A tryptophan set in a loop is the most distinctive residue of this site, a patch of strands and loops on a GRAM domain-containing protein from Bacillales. A helical minibinder of 63 residues meets the site with its first and third helices.

Target: MKLKRNESIVQENIAANLFRGREGVGGKLTITSERLYFQPHSHNNQTQPLELHLNDITAVEKRNTLFVIPNGMKIKMHNGQEHKFVVWKRAEIIGMIQDTKMKQKMTVIIKTR

Starting binder: PSEEDTKELLKQMRLAIKVLKKRGLSRKIITRLATKLINGFKAGDYDAINQTFVEAELIVESQ

Predicted structure:
């Protein structure tokens, strides 16, 4: 991925699995100051990245895989789309996303240029 | 991965199989999914294990 001029990495190389259609797609998730970026592993049939801008995210919630396995999170988008991930340490990942969204809002508000 | 992370993963694998049995998936499907989990665990391929959890949920949702 190529960062914008004022964009910084919050956390990279987060192992994740995405529910995509009728498949589970393994890859790496990156949290930046502006977006979530999911890059599927190169050996998948579908290697197109998923890019979710923080401004378009309305909620990040815990969800349980198979109803009972506490390893999942759901990203809700302003347009009604939802993206389901399996990750390690989901509470930490959710917290990072939420903190990053808050910091992005504060940066925009206090920006004087 | 830590010893605690490994123990948690084994618990997740056992729990997944229990759910699949309760949902009435065929013995053939459960055996296939369990074999994928065990092979991933033996190989240290944790992405394969998590991908198998996702596959299992998709199968449950399709019935």
């Amino acid at each position: 991925m190529k960062l914008k001029r004022n964009e910084s990495i919050v956390q990279e190389n987060i192992a994740a699995n995405l529910f995509r259609g009728r498949e589970g797609v393994g890859g790496k998730l990156t949290i930046t100051s502006e977006r979530l970026y999911f890059q599927p592993h190169s050996h998948n049939n579908q290697t197109q990245p998923l890019e979710l801008h923080l401004n378009d995210i309305t909620a990040v919630e815990k969800r349980n895989t198979l109803f009972v396995i506490p390893n999942g999170m759901k990203i809700k988008m302003h347009n009604g789309q939802e993206h389901k991930f399996v990750v390690w340490k989901r509470a930490e990942i959710i917290g990072m996303i939420q903190d990053t969204k808050m910091k992005q809002k504060m940066t925009v508000i206090i920006k004087t240029r | 991965p830590s010893e605690e992370d490994t123990k948690e993963l084994l618990k997740q694998m056992r729990l997944a199989i229990k759910v699949l049995k309760k949902r009435g998936l065929s013995r053939k499907i459960i055996t296939r999914l369990a074999t994928k989990l065990i092979n991933g665990f033996k190989a240290g391929d944790y992405d394969a294990i998590n991908q198998t959890f996702v596959e299992a949920e998709l199968i449950v949702e399709s019935q």

All structures and binding effects here come from computation, not measurement. Each variant carries one binder mutation and is compared with the best design so far, initially the starting binder.

## Isoleucine at 58

The binder's Leu58, in helix 3, rests against the target's Phe19 and Glu23. Is L58I predicted to harm binding?

No, it is neutral and is not kept. Isoleucine holds those contacts and adds the target's Arg22, so one branched hydrophobic side chain seems able to replace another.

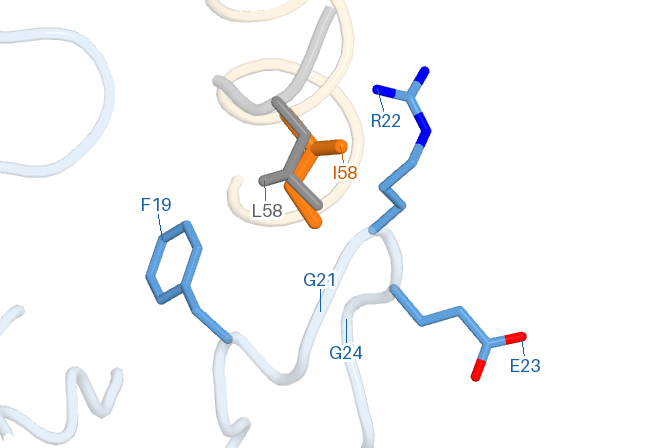
L58I beside the target's Phe19, Arg22 and Glu23, with the old side chain gray, the new one orange and target residues blue. In every panel, a dashed line is a polar contact in that particular model; the description keeps to bonds found in a majority of the models.

## Glutamate at 5

In helix 1, the binder's Asp5 lies against the target's Trp88. How does D5E alter the interaction?

The modelled interaction is essentially unaltered, and Asp5 stays. Glutamate only brushes the target's Lys89, but the binder's Tyr46, Asp47 and Asn50 pick up contacts with Trp88, perhaps compensating.

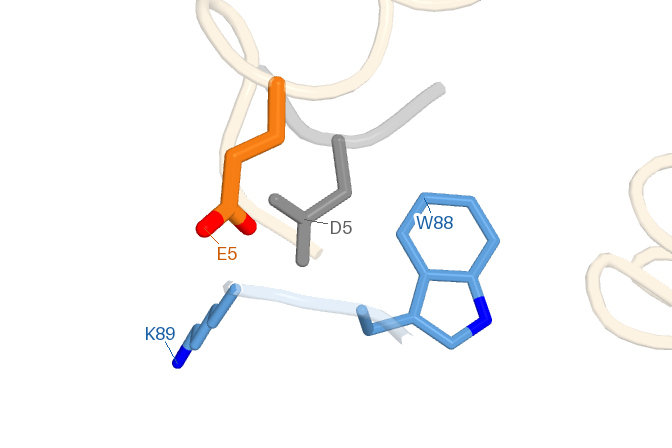
D5E with the target's Trp88 and Lys89.

## Glutamate at 23

The binder's Arg23, in helix 1, leans on the target's Phe67. Should R23E go into affinity maturation?

It is optional, since predicted binding seems unaffected, and it is left out. Glutamate hardly reaches Phe67, which suggests that neither this packing nor the positive charge is essential.

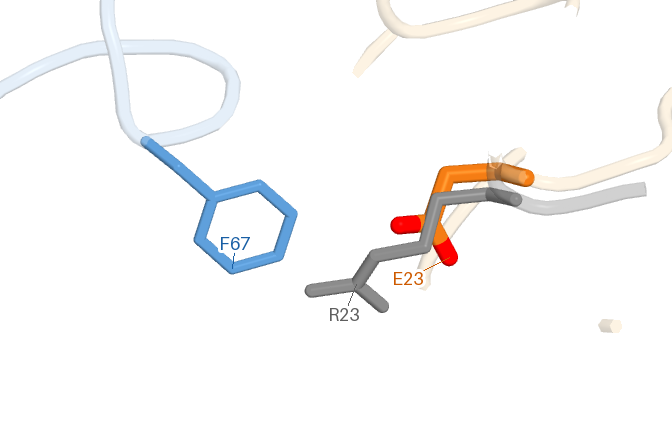
R23E near the target's Phe67.

## Threonine at 23

R23T replaces the same arginine, which contacts the target's Phe67. How would you characterise the outcome?

Predicted binding improves, and this variant becomes the best design so far. Threonine makes no lasting target contact, and the binder's Val19 and Val60 lose their packing against the target's Leu66. The contacts do not explain the gain. Nor does simply removing arginine, since glutamate brought no benefit.

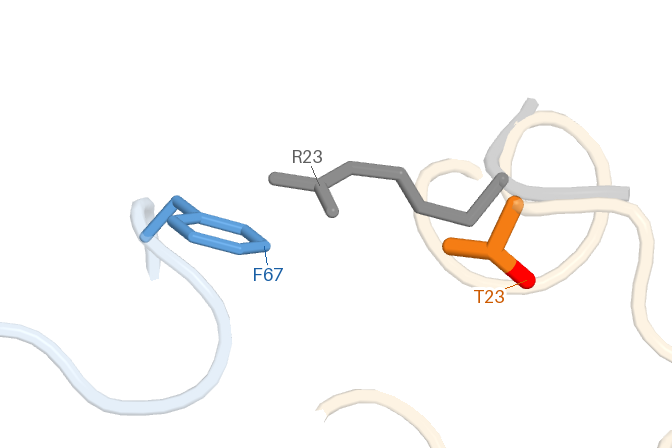
R23T near the target's Phe67.

## Valine at 47

The binder's Asp47, in helix 3, now only skims the target's Ala15, Asn17 and His41. Does D47V improve, impair or maintain binding?

It likely maintains binding, by prediction, and is not adopted. Valine grazes Ala15 and Asn17, probably too lightly for a hydrophobic group to gain much.

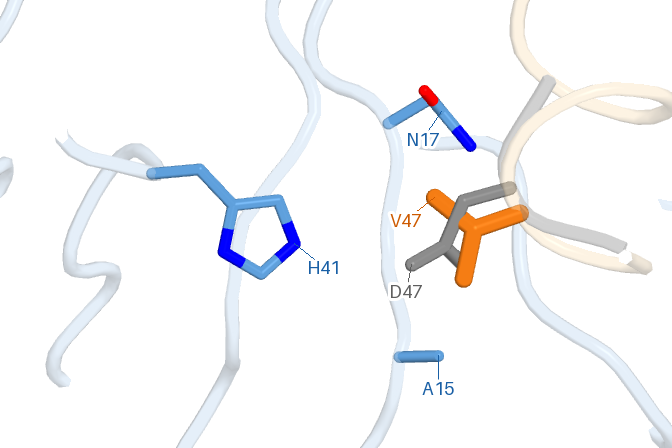
D47V with the target's Ala15, Asn17 and His41.

## Phenylalanine at 20

The binder's Leu20, in helix 1, just reaches the target's Leu66. Is L20F a good or a bad idea for binding?

Neither, really: computed binding holds steady, and Leu20 stays. The ring settles against Leu66, but the binder's Ala56 loses that residue and its Gln51 loses a hydrogen bond to the target's Gly24 backbone. Gains and losses may cancel.

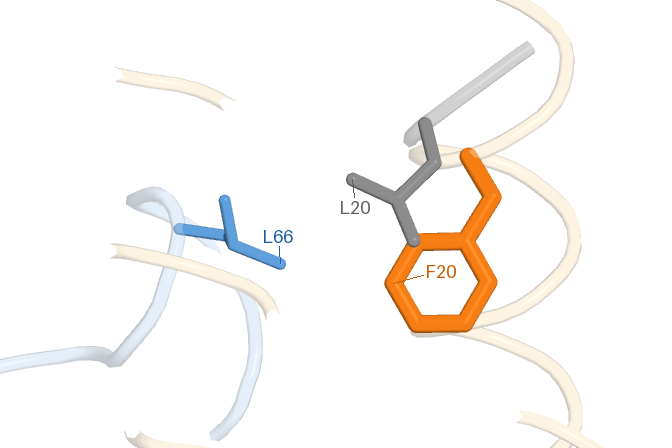
L20F beside the target's Leu66.

## Asparagine at 47

D47N takes the charge off the binder aspartate that skims the target's Ala15, Asn17 and His41. Is it deleterious?

No, it is predicted to be neutral and is set aside. Like valine, asparagine makes only faint contact with Ala15 and Asn17. The negative charge appears dispensable in this design.

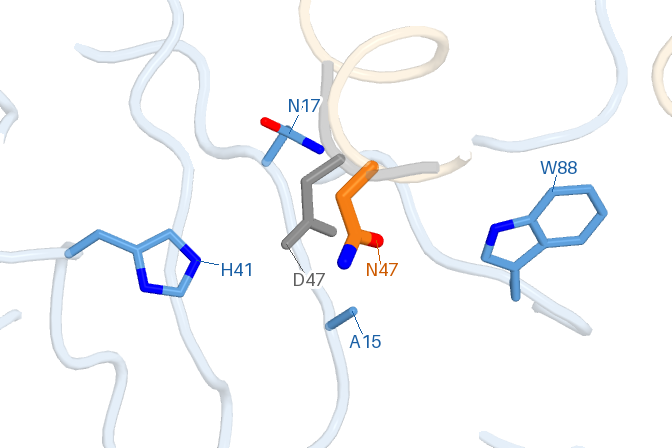
D47N with the target's Ala15, Asn17, His41 and Trp88.

## Asparagine at 53

The binder's Phe53, in helix 3, sits against Ile69 in a target loop. What does F53N do to the interaction?

The modelled interaction is diminished, so Phe53 stays. Asparagine only grazes the target's Thr65, Leu66, Ile69 and Asn71, and the binder's Gln51 and Val54 lose the target's Gly24. A small polar amide probably cannot replace the broad nonpolar surface that the ring offers Ile69.

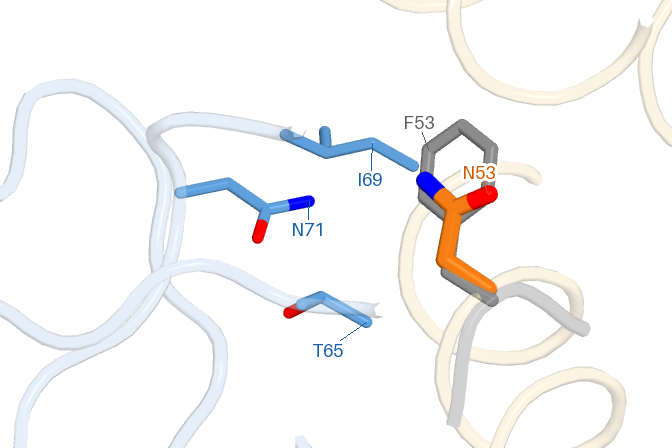
F53N with the target's Thr65, Ile69 and Asn71.

## Tyrosine at 19

The binder's Val19, in helix 1, contacts the target's Val68. Does V19Y belong in an affinity-maturation round?

It is optional: predicted binding is about the same, and Val19 remains. Tyrosine spreads across the target's Leu66, Phe67 and Val68. This hydrophobic loop seems to have room for a ring without rewarding the extra coverage.

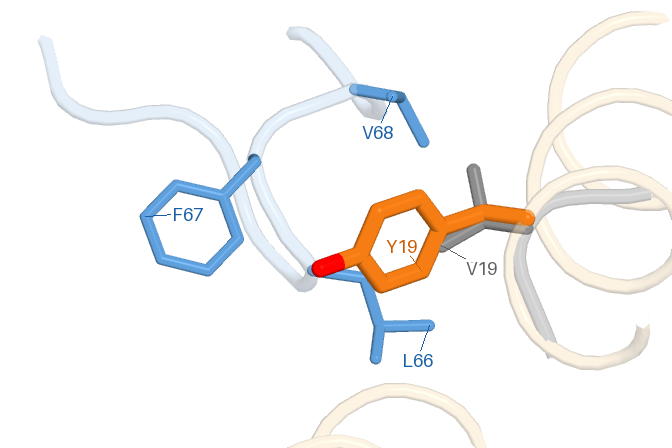
V19Y beside the target's Leu66, Phe67 and Val68.

## Serine at 9

The binder's Leu9, in helix 1, presses against the target's Trp88. What is the binding outcome of L9S?

Predicted binding is impaired, and the mutation is dropped. Serine scarcely reaches the tryptophan. The likely cost is the loss of nonpolar packing against the indole ring, which a short, polar side chain cannot supply.

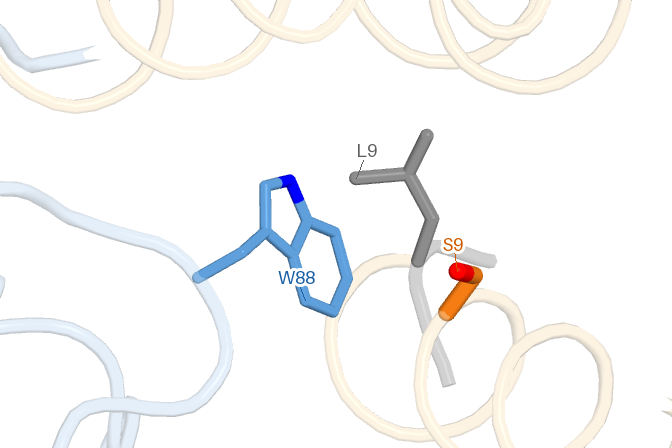
L9S beside the target's Trp88.

## Alanine at 54

The binder's Val54, in helix 3, meets Phe19, Gly24 and Val86 on the target's strands. Would you expect V54A to improve, impair or maintain binding?

It likely improves binding in the model, and it joins R23T in the best design so far. Alanine lies against the target's Asn17 and Phe19. Elsewhere, the binder's Asp47 gains a salt bridge to the target's Lys28, while its Gln12 and Leu20 gain packing against the target's Pro70 and Leu66, respectively. The smaller side chain may let the helix seat more comfortably on the strands, and alanine also suits a helix better than valine does.

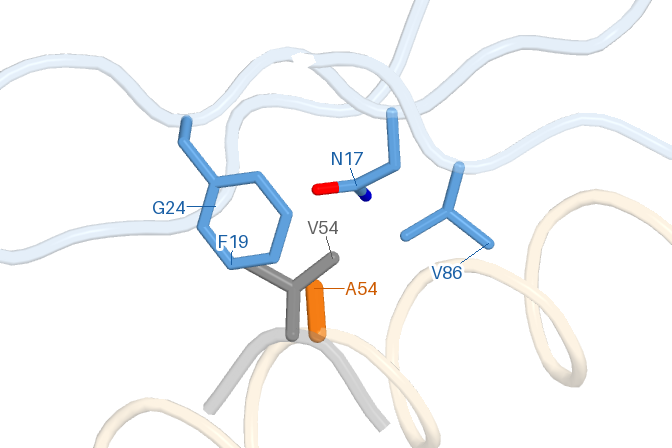
V54A with the target's Asn17, Phe19, Gly24 and Val86.

## Histidine at 51

The binder's Gln51, in helix 3, hydrogen-bonds to the target's Asn17 and Gly24 backbone. Is Q51H a good move or a bad one?

Neither, as computed binding holds steady, and Gln51 is retained. Histidine makes the same hydrogen bonds, its ring nitrogens apparently standing in for the amide.

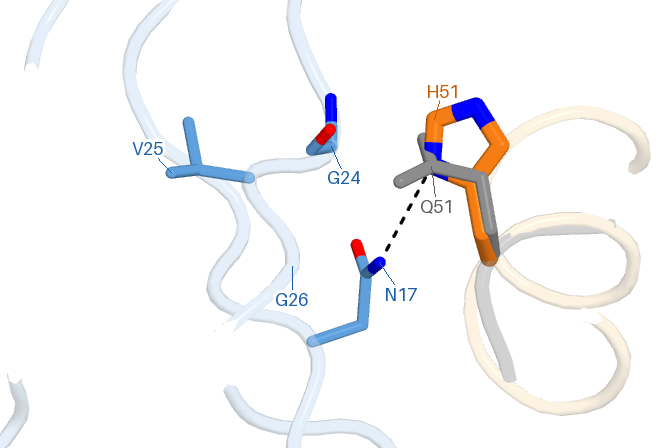
Q51H with the target's Asn17, Gly24, Val25 and Gly26.

## Tryptophan at 46

The binder's Tyr46, in helix 3, now rests on the target's Trp88. Does Y46W hurt binding?

No, the predicted effect is neutral, and Tyr46 stays. The new tryptophan also rests on Trp88, so tyrosine probably supplies all the aromatic surface that is useful here.

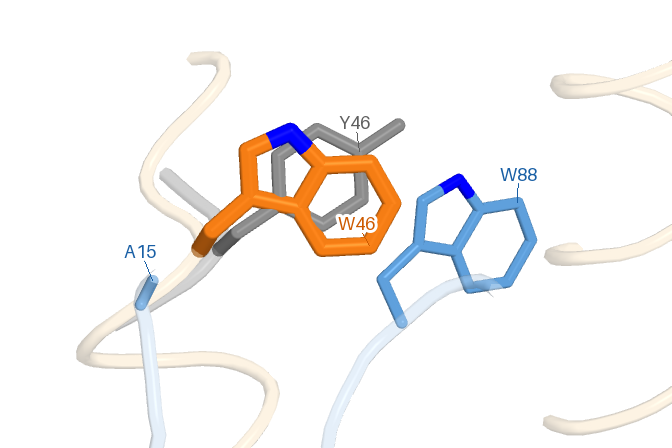
Y46W with the target's Ala15 and Trp88.

## Glutamine at 58

The binder's Leu58 now lies against the target's Phe19, Arg22 and Glu23. How does L58Q change the interaction?

The modelled interaction is greatly diminished, and the mutation is rejected. Glutamine still meets Phe19 and Arg22 and even hydrogen-bonds to the target's Gly21 backbone, but the binder's distant Asp5 loses the target's Trp88 and Lys89. Since isoleucine was tolerated, hydrophobic cover for Phe19 seems to matter far more than an added hydrogen bond.

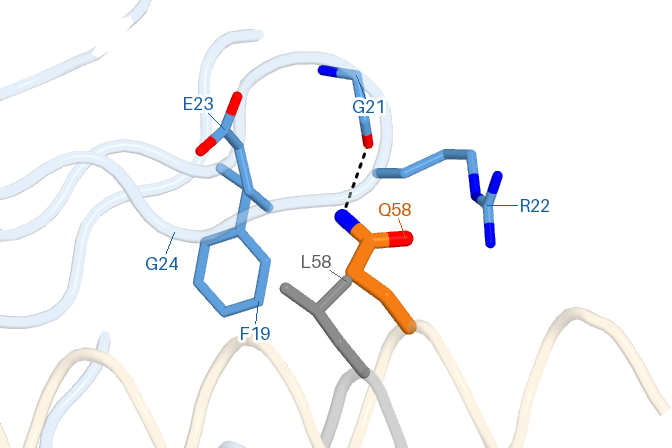
L58Q with the target's Phe19, Gly21, Arg22 and Glu23.

## Glutamine at 54

The binder's Ala54 sits against the target's Asn17 and Phe19. Should A54Q be taken into affinity maturation?

No, it seems to undermine predicted binding. Glutamine adds contacts with the target's Gly24 and Val86 and a hydrogen bond to its Leu18 backbone, yet the binder's Asp47 loses the target's Lys28 and His41. As with valine, the bulk may keep the helix from seating well.

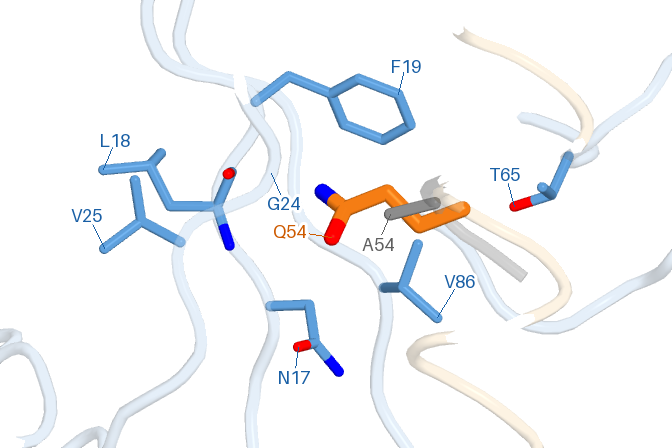
A54Q with the target's Asn17, Leu18, Phe19, Gly24 and Val86.

## Serine at 54

A54S adds a hydroxyl to the same alanine, next to the target's Asn17 and Phe19. How would you describe the result?

Predicted binding is unchanged, and Ala54 stays. Serine keeps the Phe19 contact and hydrogen-bonds to Asn17. Taken with valine and glutamine, this suggests that small size matters more here than polarity.

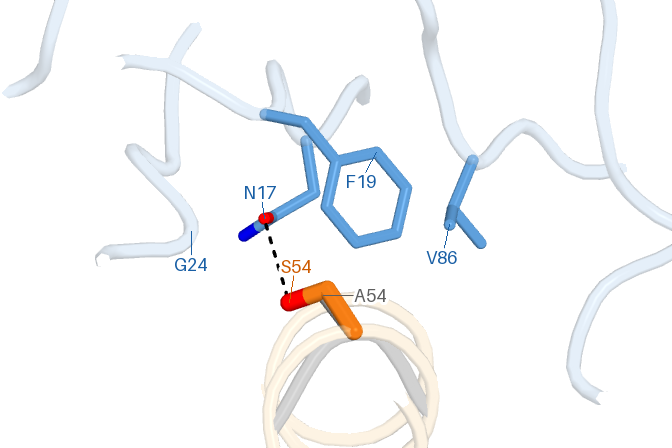
A54S with the target's Asn17, Phe19, Gly24 and Val86.

## Valine at 50

The binder's Asn50, in helix 3, hydrogen-bonds to the target's Ala15 backbone and contacts its Val86. Is N50V likely to improve, impair or maintain binding?

The prediction is that it maintains binding, and it is not carried forward. Valine nestles against the target's Ala15, Ala16, Val86 and Val87, while the binder's Gln51 loses its hydrogen bonds. Nonpolar packing seems to make up for the lost polar contacts.

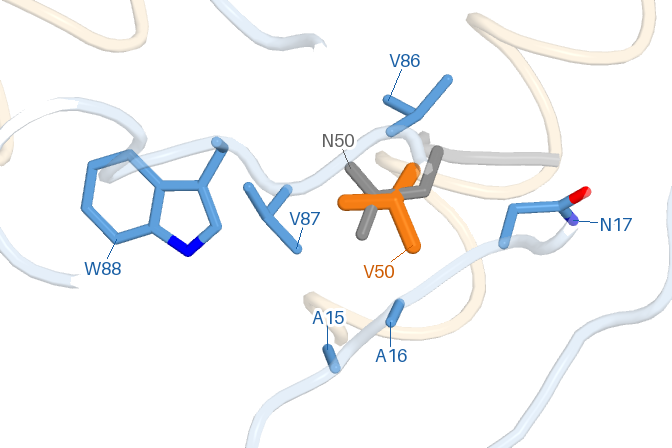
N50V with the target's Ala15, Ala16, Val86 and Val87.

## Arginine at 61

The binder's Glu61, in helix 3, has no consistent target contact. Is E61R a good or a bad idea?

Neither: expected binding holds steady, and Glu61 remains. The arginine comes close to the like-charged Arg63 of the target, but flexibility and surrounding water may soften the repulsion.

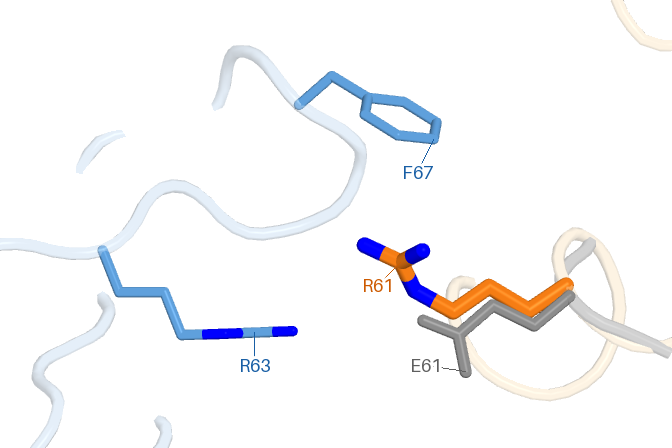
E61R with the target's Arg63 and Phe67.

## What the target wants

The best design overall is R23T/V54A, which is predicted to bind better than the starting binder and has a confidently modelled interface.

Final binder: PSEEDTKELLKQMRLAIKVLKKTGLSRKIITRLATKLINGFKAGDYDAINQTFAEAELIVESQ

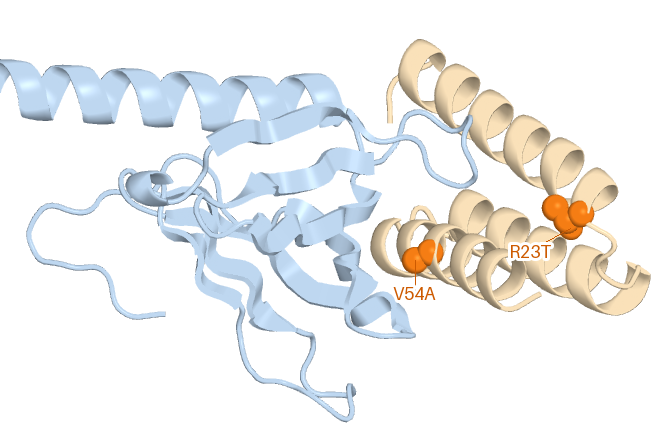
The final complex, with the target pale blue, the binder pale orange and the side chains that differ from the start as orange spheres.

The predictions favor hydrophobic side chains at three binder positions: leucine at 9 against the target's Trp88, phenylalanine at 53 against its Ile69, and leucine or isoleucine at 58 against its Phe19. They favor a small residue, alanine or serine, at binder position 54, and threonine at 23 for reasons the contacts leave unclear.

Around this core, an aromatic ring at binder position 46 meets the target's Trp88, and glutamine or histidine at 51 hydrogen-bonds to the target's Asn17 and Gly24. The binder's Glu57 pairs with the target's Arg63 and hydrogen-bonds to its Leu66 backbone, though no variant tests its importance. Binder positions 5, 19, 20, 47, 50 and 61 tolerate the mutations tried.

The predictions argue against bulk at 54 and against polar replacements at 9, 53 and especially 58, even when the new side chain adds a hydrogen bond.